Nanobody design against a Pedobacter plasmid stabilization protein

The target is a plasmid stabilization system protein from Pedobacter, or possibly one domain of it. The site consists mostly of helices, together with a strand and a loop near the N-terminus.

Target sequence: MEYDAVFSSHVKDELQESYDWYEGKQLGLGERFLTIIERAVSTICRHPAAFSIKLNKFREYPVPKFLYVIIYEIVPDKGGVYILHVFNTYLNPKKK

The starting binder is a 112-residue nanobody (VHH): EVQLVESGGGLVQAGGSLRLSCVASGIRNSKFRMAWYRQPPGNERDWVATIILTVTRYADSVKGRFTVSRDNAKNTLYLQMNSLEPEDTATYYCWDLDRDIWGQGTLVTVSS

In silico complex, binder last:
């Protein structure tokens, strides 16, 4: 069974800011960005344990083609995945 | 079997508010790309708003008055409509962009 995703308030802000930034660069680029993130979240929901724990119980998903990483946590009792952050790796290099 | 069911439509006076709901059945929280459309009497369906993940976009005619939100735990998409005008009179539909599935619609009538 596929897990359900829940998004933190941080992700809501981060996605809106990134969408606006990409769409300001080129019409339609924000939508392409969101499509890639949606597919990454869907992959995480199908295979939540596929990536190792990096810090405490948090896992990192490197987003293909964009310099972003998705930080998430598995909540197995609820069959859920908690999406904590969607970081641009240029802006947050500390997490190498 | 996947179905979308809209509700919350009705008759409202100009300047009033309504909150529409779109409940998805047969789908869990994996549906992140949804939209609201409306069809005024005798016209084609017009785009109202889209939500992809947590990001929302609005038609110029409704910006600042309408708000889309989502409750993934309830498999429900909401459209909060404020400062309604007679031109907002239409049947409102939700749409699952990934599955190309439409609801049956809920009628909103805004009177002077």
């Amino acid at each position: 069974m596929e897990y359900d995703a829940v998004f933190s308030s941080h992700v809501k802000d981060e996605l809106q800011e990134s969408y606006d930034w990409y769409e300001g660069k080129q019409l339609g680029l924000g939508e392409r960005f969101l499509t890639i993130i949606e597919r990454a979240v869907s992959t995480i929901c199908r295979h939540p344990a596929a990536f190792s724990i990096k810090l405490n119980k948090f896992r990192e998903y490197p987003v293909p083609k964009f310099l972003y990483v998705i930080i998430y946590e598995i909540v197995p009792d609820k069959g859920g995945v908690y999406i904590l952050h969607v970081f641009n790796t240029y802006l947050n290099p500390k997490k190498k | 079997e996947v179905q979308l069911v809209e509700s919350g439509g009705g008759l409202v006076q100009a300047g009033g508010s309504l909150r529409l709901s779109c409940v998805a059945s047969g789908i869990r929280n994996s549906k992140f790309r949804m939209a609201w459309y409306r069809q005024p009497p005798g016209n084609e369906r017009d785009w109202v708003a889209t939500i992809i993940l947590t990001v929302t976009r609005y038609a110029d005619s409704v910006k600042g008055r309408f708000t889309v939100s989502r409750d993934n735990a309830k498999n429900t998409l909401y459209l909060q409509m404020n400062s309604l005008e007679p031109e907002d009179t239409a049947t409102y539909y939700c749409w699952d962009l990934d599955r190309d599935i439409w609801g049956q619609g809920t009628l909103v009538t805004v009177s002077s």

Residues are numbered sequentially along each chain, not by an antibody scheme. All structures and outcomes come from computation, and none is confirmed by experiment. Each round makes substitutions in the incumbent, the best design so far, and is compared with it.

1. With F32L, L53F and T54S, the design ranks worse than the start. Binder F32 in CDR1 lies against target A5, F7, E38 and V41. In CDR2, L53 meets target F7, L15, I37 and E38, and T54 meets target F7 and K12. All three substitutions thus reshape the packing around one aromatic ring, but the variant cannot be placed reliably, so the cause is unresolved.

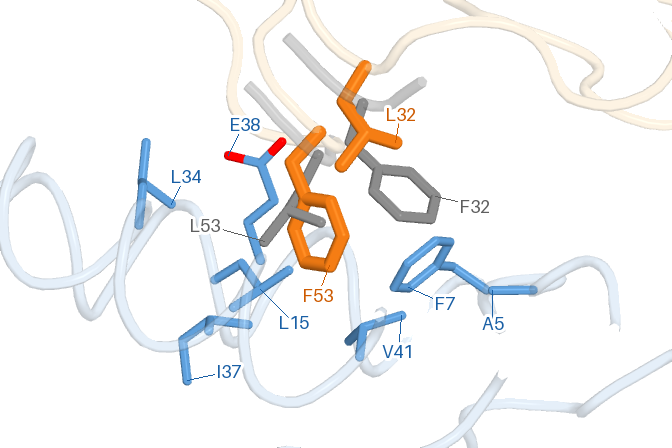
Binder L53F and F32L near target F7, L15 and V41, with old side chains gray, new ones orange and target residues blue. Throughout, dashed lines are the polar contacts of just the one model drawn; the text follows the consensus of the predictions, so the two can differ.

2. I52Y, V55I and R57P together are predicted to diminish binding. In the incumbent, I52 and V55 share target L34, while R57 hydrogen-bonds to target Y19 and forms a salt bridge with target E31. Proline can make neither polar contact and constrains the backbone, a plausible cost, though the variant's position is too uncertain to check.

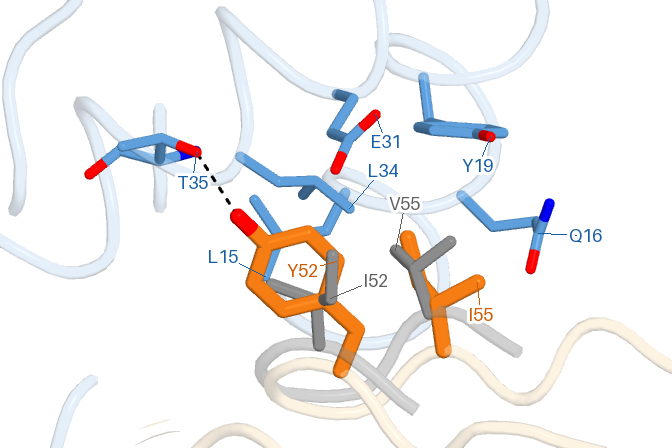
V55I and I52Y beside target L15, Y19 and L34.

3. The modelled interface deteriorates with F32E, V55L and D98I. Replacing binder D98 removes a negative charge near target E38, but F32E introduces another where the ring lay against that glutamate and its nonpolar neighbours. No dependable pose emerges, and the effect of V55L cannot be separated out.

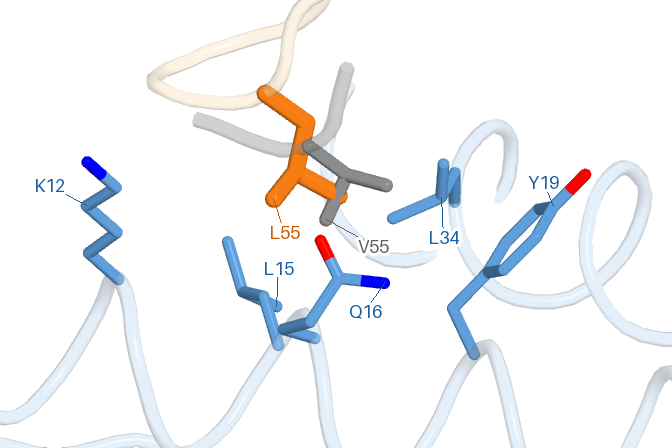
V55L among target L15, Q16, Y19 and L34.

4. F32L, I52V and T54V leave the ranking about the same, and the incumbent stays. Binder L32 has no consistent partner, whereas V52 still touches target L34 and V54 keeps target F7 and K12. Valine resembles threonine in shape, so the hydroxyl at 54 appears dispensable.

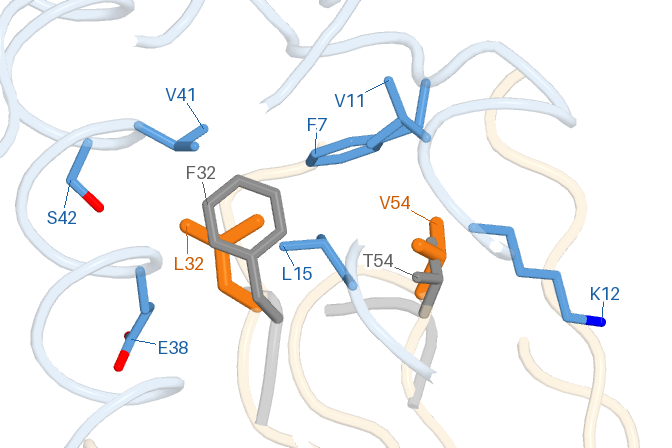
T54V and F32L with target F7, K12 and V41.

5. R33H alone makes little difference to the modelled interaction and is not kept. Binder R33 rests against target E38, and the shorter histidine makes no lasting contact. That packing seems to contribute little in the starting design.

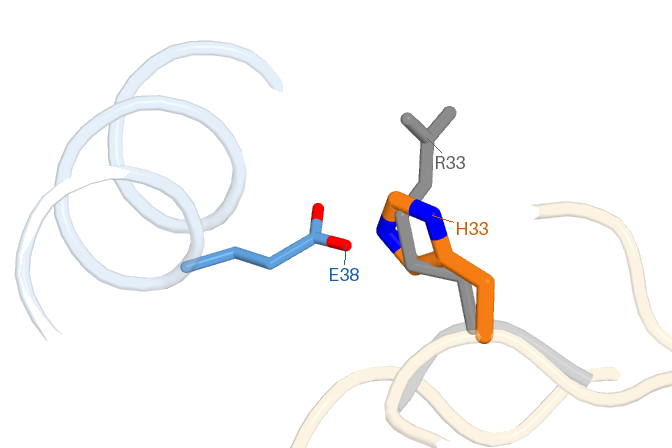
R33H next to target E38.

6. L53N scores below the incumbent. The leucine sits among target F7, L15, I37 and E38, and with asparagine the binder has no well-defined placement. The two side chains are similar in size, so the likely problem is burying a polar amide against mostly nonpolar neighbours.

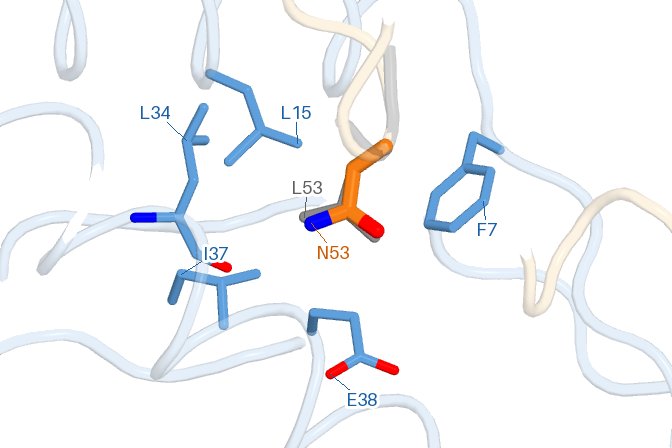
L53N overlaid on the earlier design's pose, near target F7, L15 and I37.

7. The modelled interaction gets weaker with L53S, T54N and T56F. Binder T56 only grazes target Q16, whereas L53 and T54 both lean on target F7. Losing the leucine to a small polar residue would fit round 6, but the variant's contacts are uncertain and any of the three could contribute.

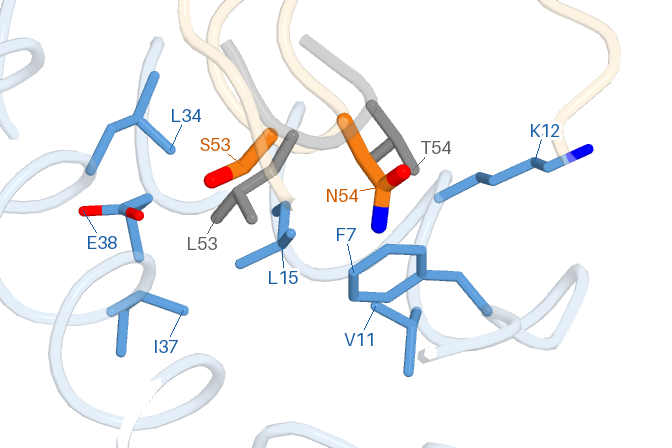
L53S and T54N overlaid on the earlier design's pose, by target F7, K12 and L15.

8. D98R, in CDR3, is predicted to boost binding and enters the incumbent. The aspartate lay close to the like-charged target E38. With it gone, binder R33 gains a salt bridge to that glutamate and a hydrogen bond to target T35. This better charge pairing probably outweighs two costs: R98 sits near the positive target R46, and binder R57 loses its bridge to target E31.

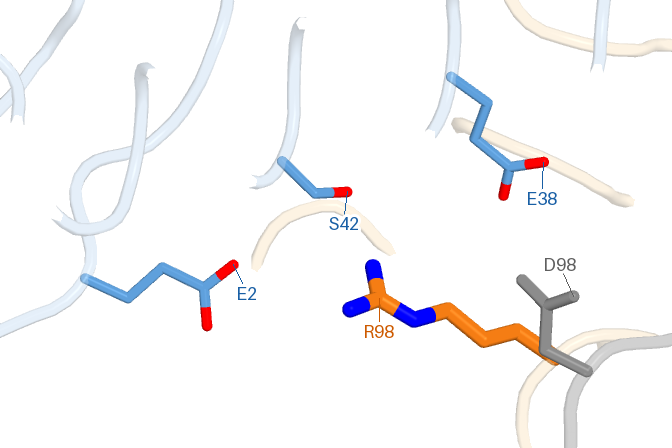
D98R with target E2, E38 and S42.

9. Combining R28K, R33Y and T54D ranks far worse. In the incumbent, R28 forms a salt bridge with target D4 and hydrogen-bonds to the target backbone at E2 and G79, while R33 pairs with target E31 and E38. Tyrosine cannot make salt bridges, and aspartate brings a charge beside target F7. Either could hurt, although there is no trustworthy pose to show it.

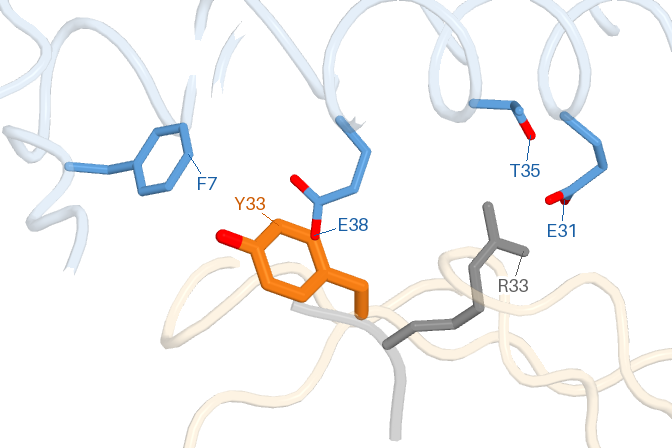
R33Y near target E31, T35 and E38.

10. The modelled interface deteriorates sharply under K31L, R33L and R57N. Binder K31 has no regular partner, but R33 engages target E31, T35 and E38, and R57 engages target Y19. The variant finds no convincing placement, possibly because it sheds three positive charges opposite an acidic surface.

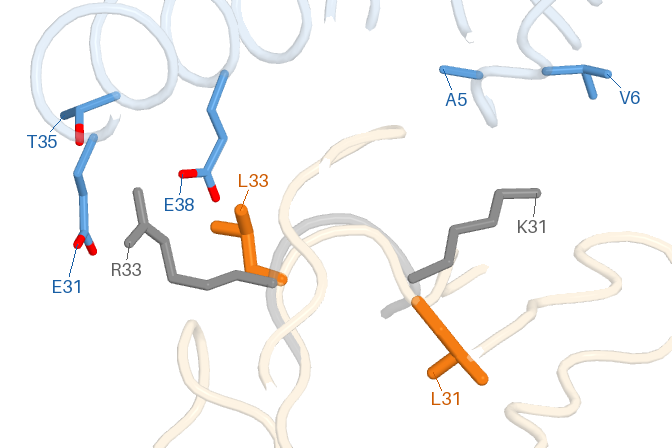
R33L and K31L overlaid on the earlier design's pose, with target V6, E31, T35 and E38.

11. N29G, S30P and V55I score above the incumbent and are all carried forward. Glycine gives up the hydrogen bonds from binder N29 to the target backbone at Y3 and A5, but P30 packs against target E2 and C45, where serine had no stable contact. Binder I55 keeps target L15, Q16 and L34. It and R57 stop packing against target Y19, and R57 regains its bridge to target E31. Proline may also steady CDR1, though no substitution is isolated.

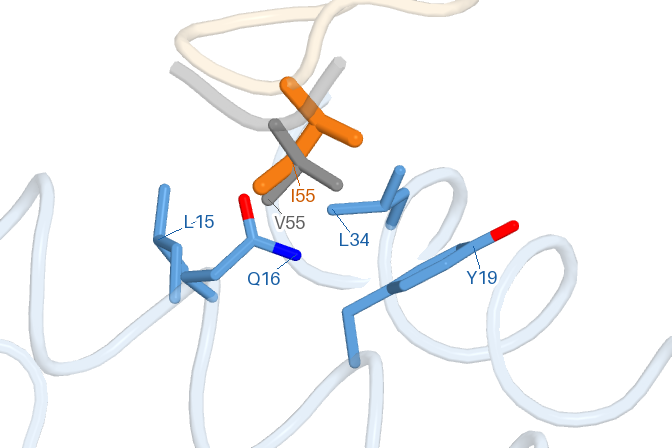
V55I beside target L15, Q16, Y19 and L34.

12. With I52V, T54V and R98N the modelled interaction gets stronger, giving a new incumbent. Binder V52 touches target E38 as well as L34, V54 keeps target F7 and K12, and binder F32 now reaches target C45. Asparagine replaces the salt bridge that R98 by now makes to target E38 with a hydrogen bond, and removes the like charge near target R46. The gain could come from packing, charge or both.

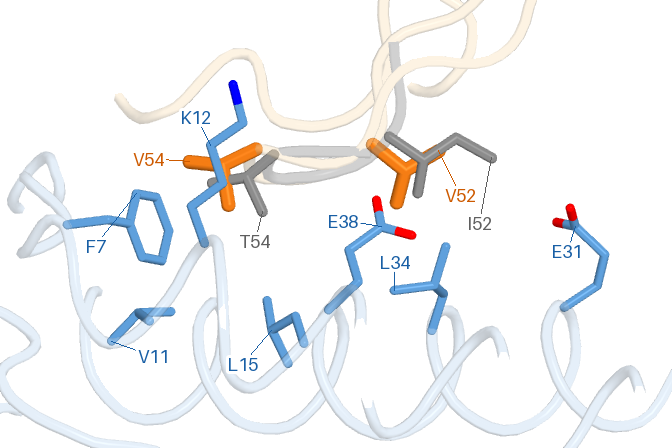
T54V and I52V with target F7, K12, L34 and E38.

13. L53V by itself is predicted to diminish binding. Valine holds on to target F7, L15 and E38 but loses target I37. Its shorter reach probably costs more in this background than is recovered by a new contact between binder F32 and target S42.

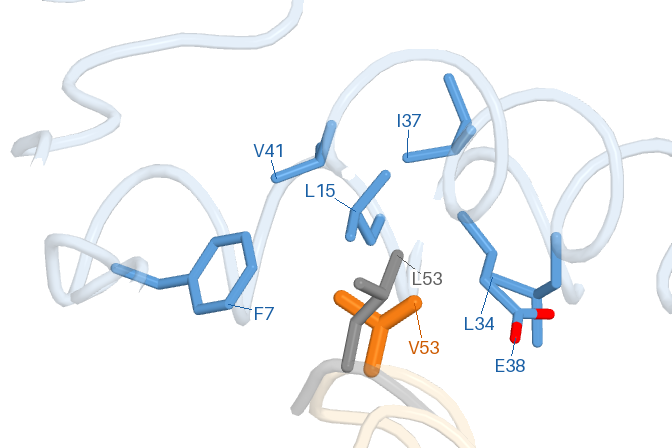
L53V among target F7, L15, I37 and E38.

14. R28T, R33H and N98R rank worse. Binder H33 only brushes target T35, giving up arginine's hydrogen bond there and its salt bridge to target E38. Binder R98 hydrogen-bonds to target S42 but lies near target R46, and T28 scarcely reaches target E2. R33 has more to lose than in round 5, which may explain the different result.

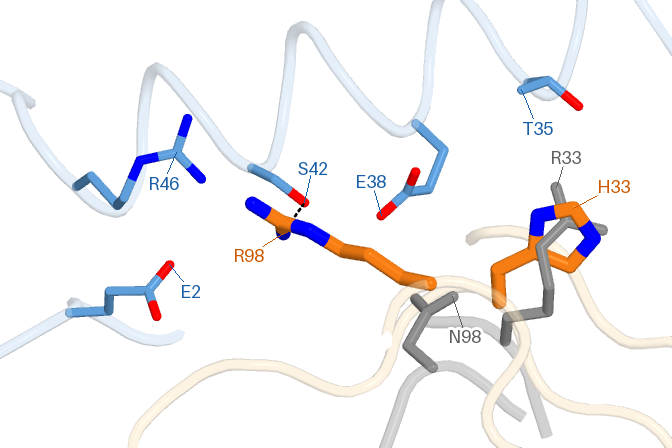
N98R and R33H near target T35, E38, S42 and R46.

15. The variant carrying G29H, P30D and V54Y scores far below the incumbent. Binder P30 lies against target E2, D4 and C45, so an aspartate there would face two acids. Histidine and tyrosine also add bulk where small residues meet the target. Repulsion and crowding are reasonable guesses, but the variant's pose is unresolved.

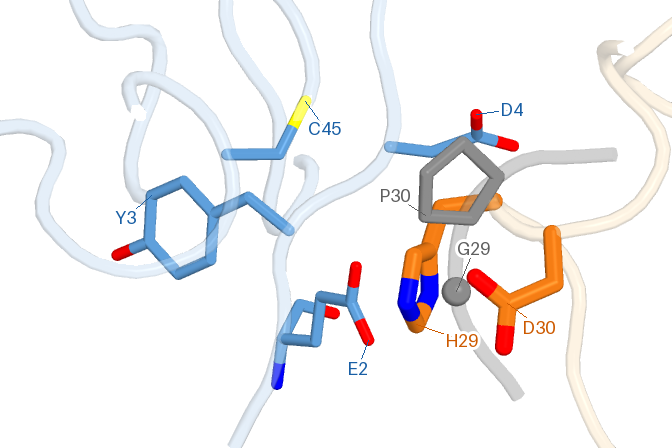
G29H and P30D overlaid on the earlier design's pose, beside target E2, Y3, D4 and C45.

16. The modelled interface improves with F32L, L53V and N98R, and all three are kept. Binder L32 retains target F7, E38 and V41, trading A5 and C45 for S42. Binder R98 packs against target E38 and forms a salt bridge with it, and V54 gains target V11. V53 again misses target I37, so a substitution that costs on its own is accommodated here, perhaps because its neighbours settle differently.

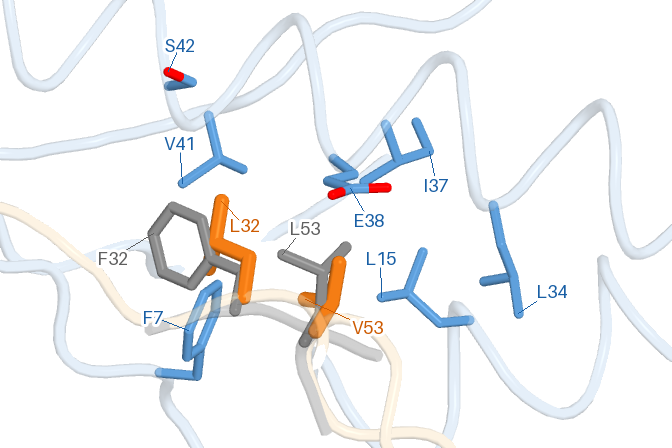
F32L and L53V with target F7, L15, E38, V41 and S42.

17. R98L makes the modelled interaction weaker, so arginine stays. Leucine still lies against target E38 but cannot form the salt bridge, which suggests that charge contributes here beyond packing alone.

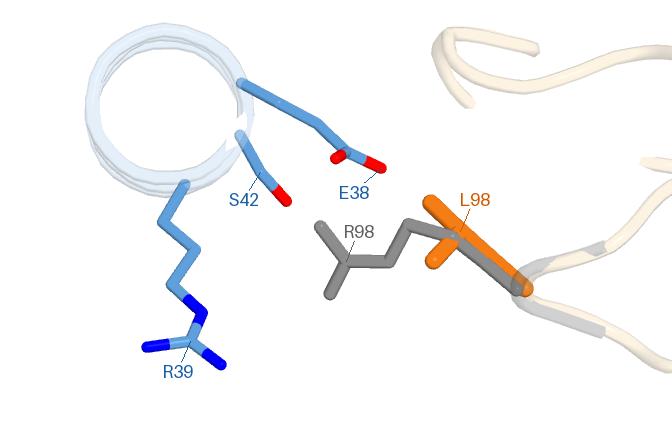
R98L near target E38, R39 and S42.

The best design overall comes from round 16. It carries N29G, S30P, F32L, I52V, L53V, T54V, V55I and D98R and ranks far better than the start, with moderate confidence in its predicted interface.

Final sequence: EVQLVESGGGLVQAGGSLRLSCVASGIRGPKLRMAWYRQPPGNERDWVATIVVVITRYADSVKGRFTVSRDNAKNTLYLQMNSLEPEDTATYYCWDLRRDIWGQGTLVTVSS

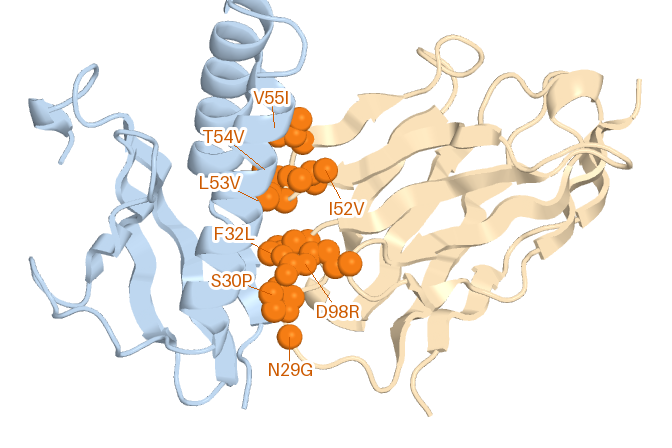
The whole final complex, with the target pale blue, the binder pale orange and side chains that differ from the start as orange spheres.

The predictions favor a binder with compact nonpolar side chains at the centre of the interface. Leucine at binder position 32, valines at 52 to 54 and isoleucine at 55 together cover target F7, V11, L15, L34 and V41. Size at 53 depends on context: leucine outranks valine in a direct comparison, and valine is carried forward only alongside L32 and R98. At the edge, the preferred design pairs glycine at 29 with a proline at 30 that rests on target E2 and C45.

Around this centre, the predictions favor positive charge facing the target's glutamates: arginines at binder positions 33 and 98 for target E38, and at 57 for target E31, with hydrogen bonds from 33 to target T35 and from 57 to target Y19. Asparagine at 98 also appears workable. Single substitutions argue against asparagine at 53 and against aspartate or leucine at 98. Less directly, combined substitutions argue against acids at 30, 32 or 54, bulky rings at 29 or 52 to 54, and removing R33 or R57 once their polar contacts are in place.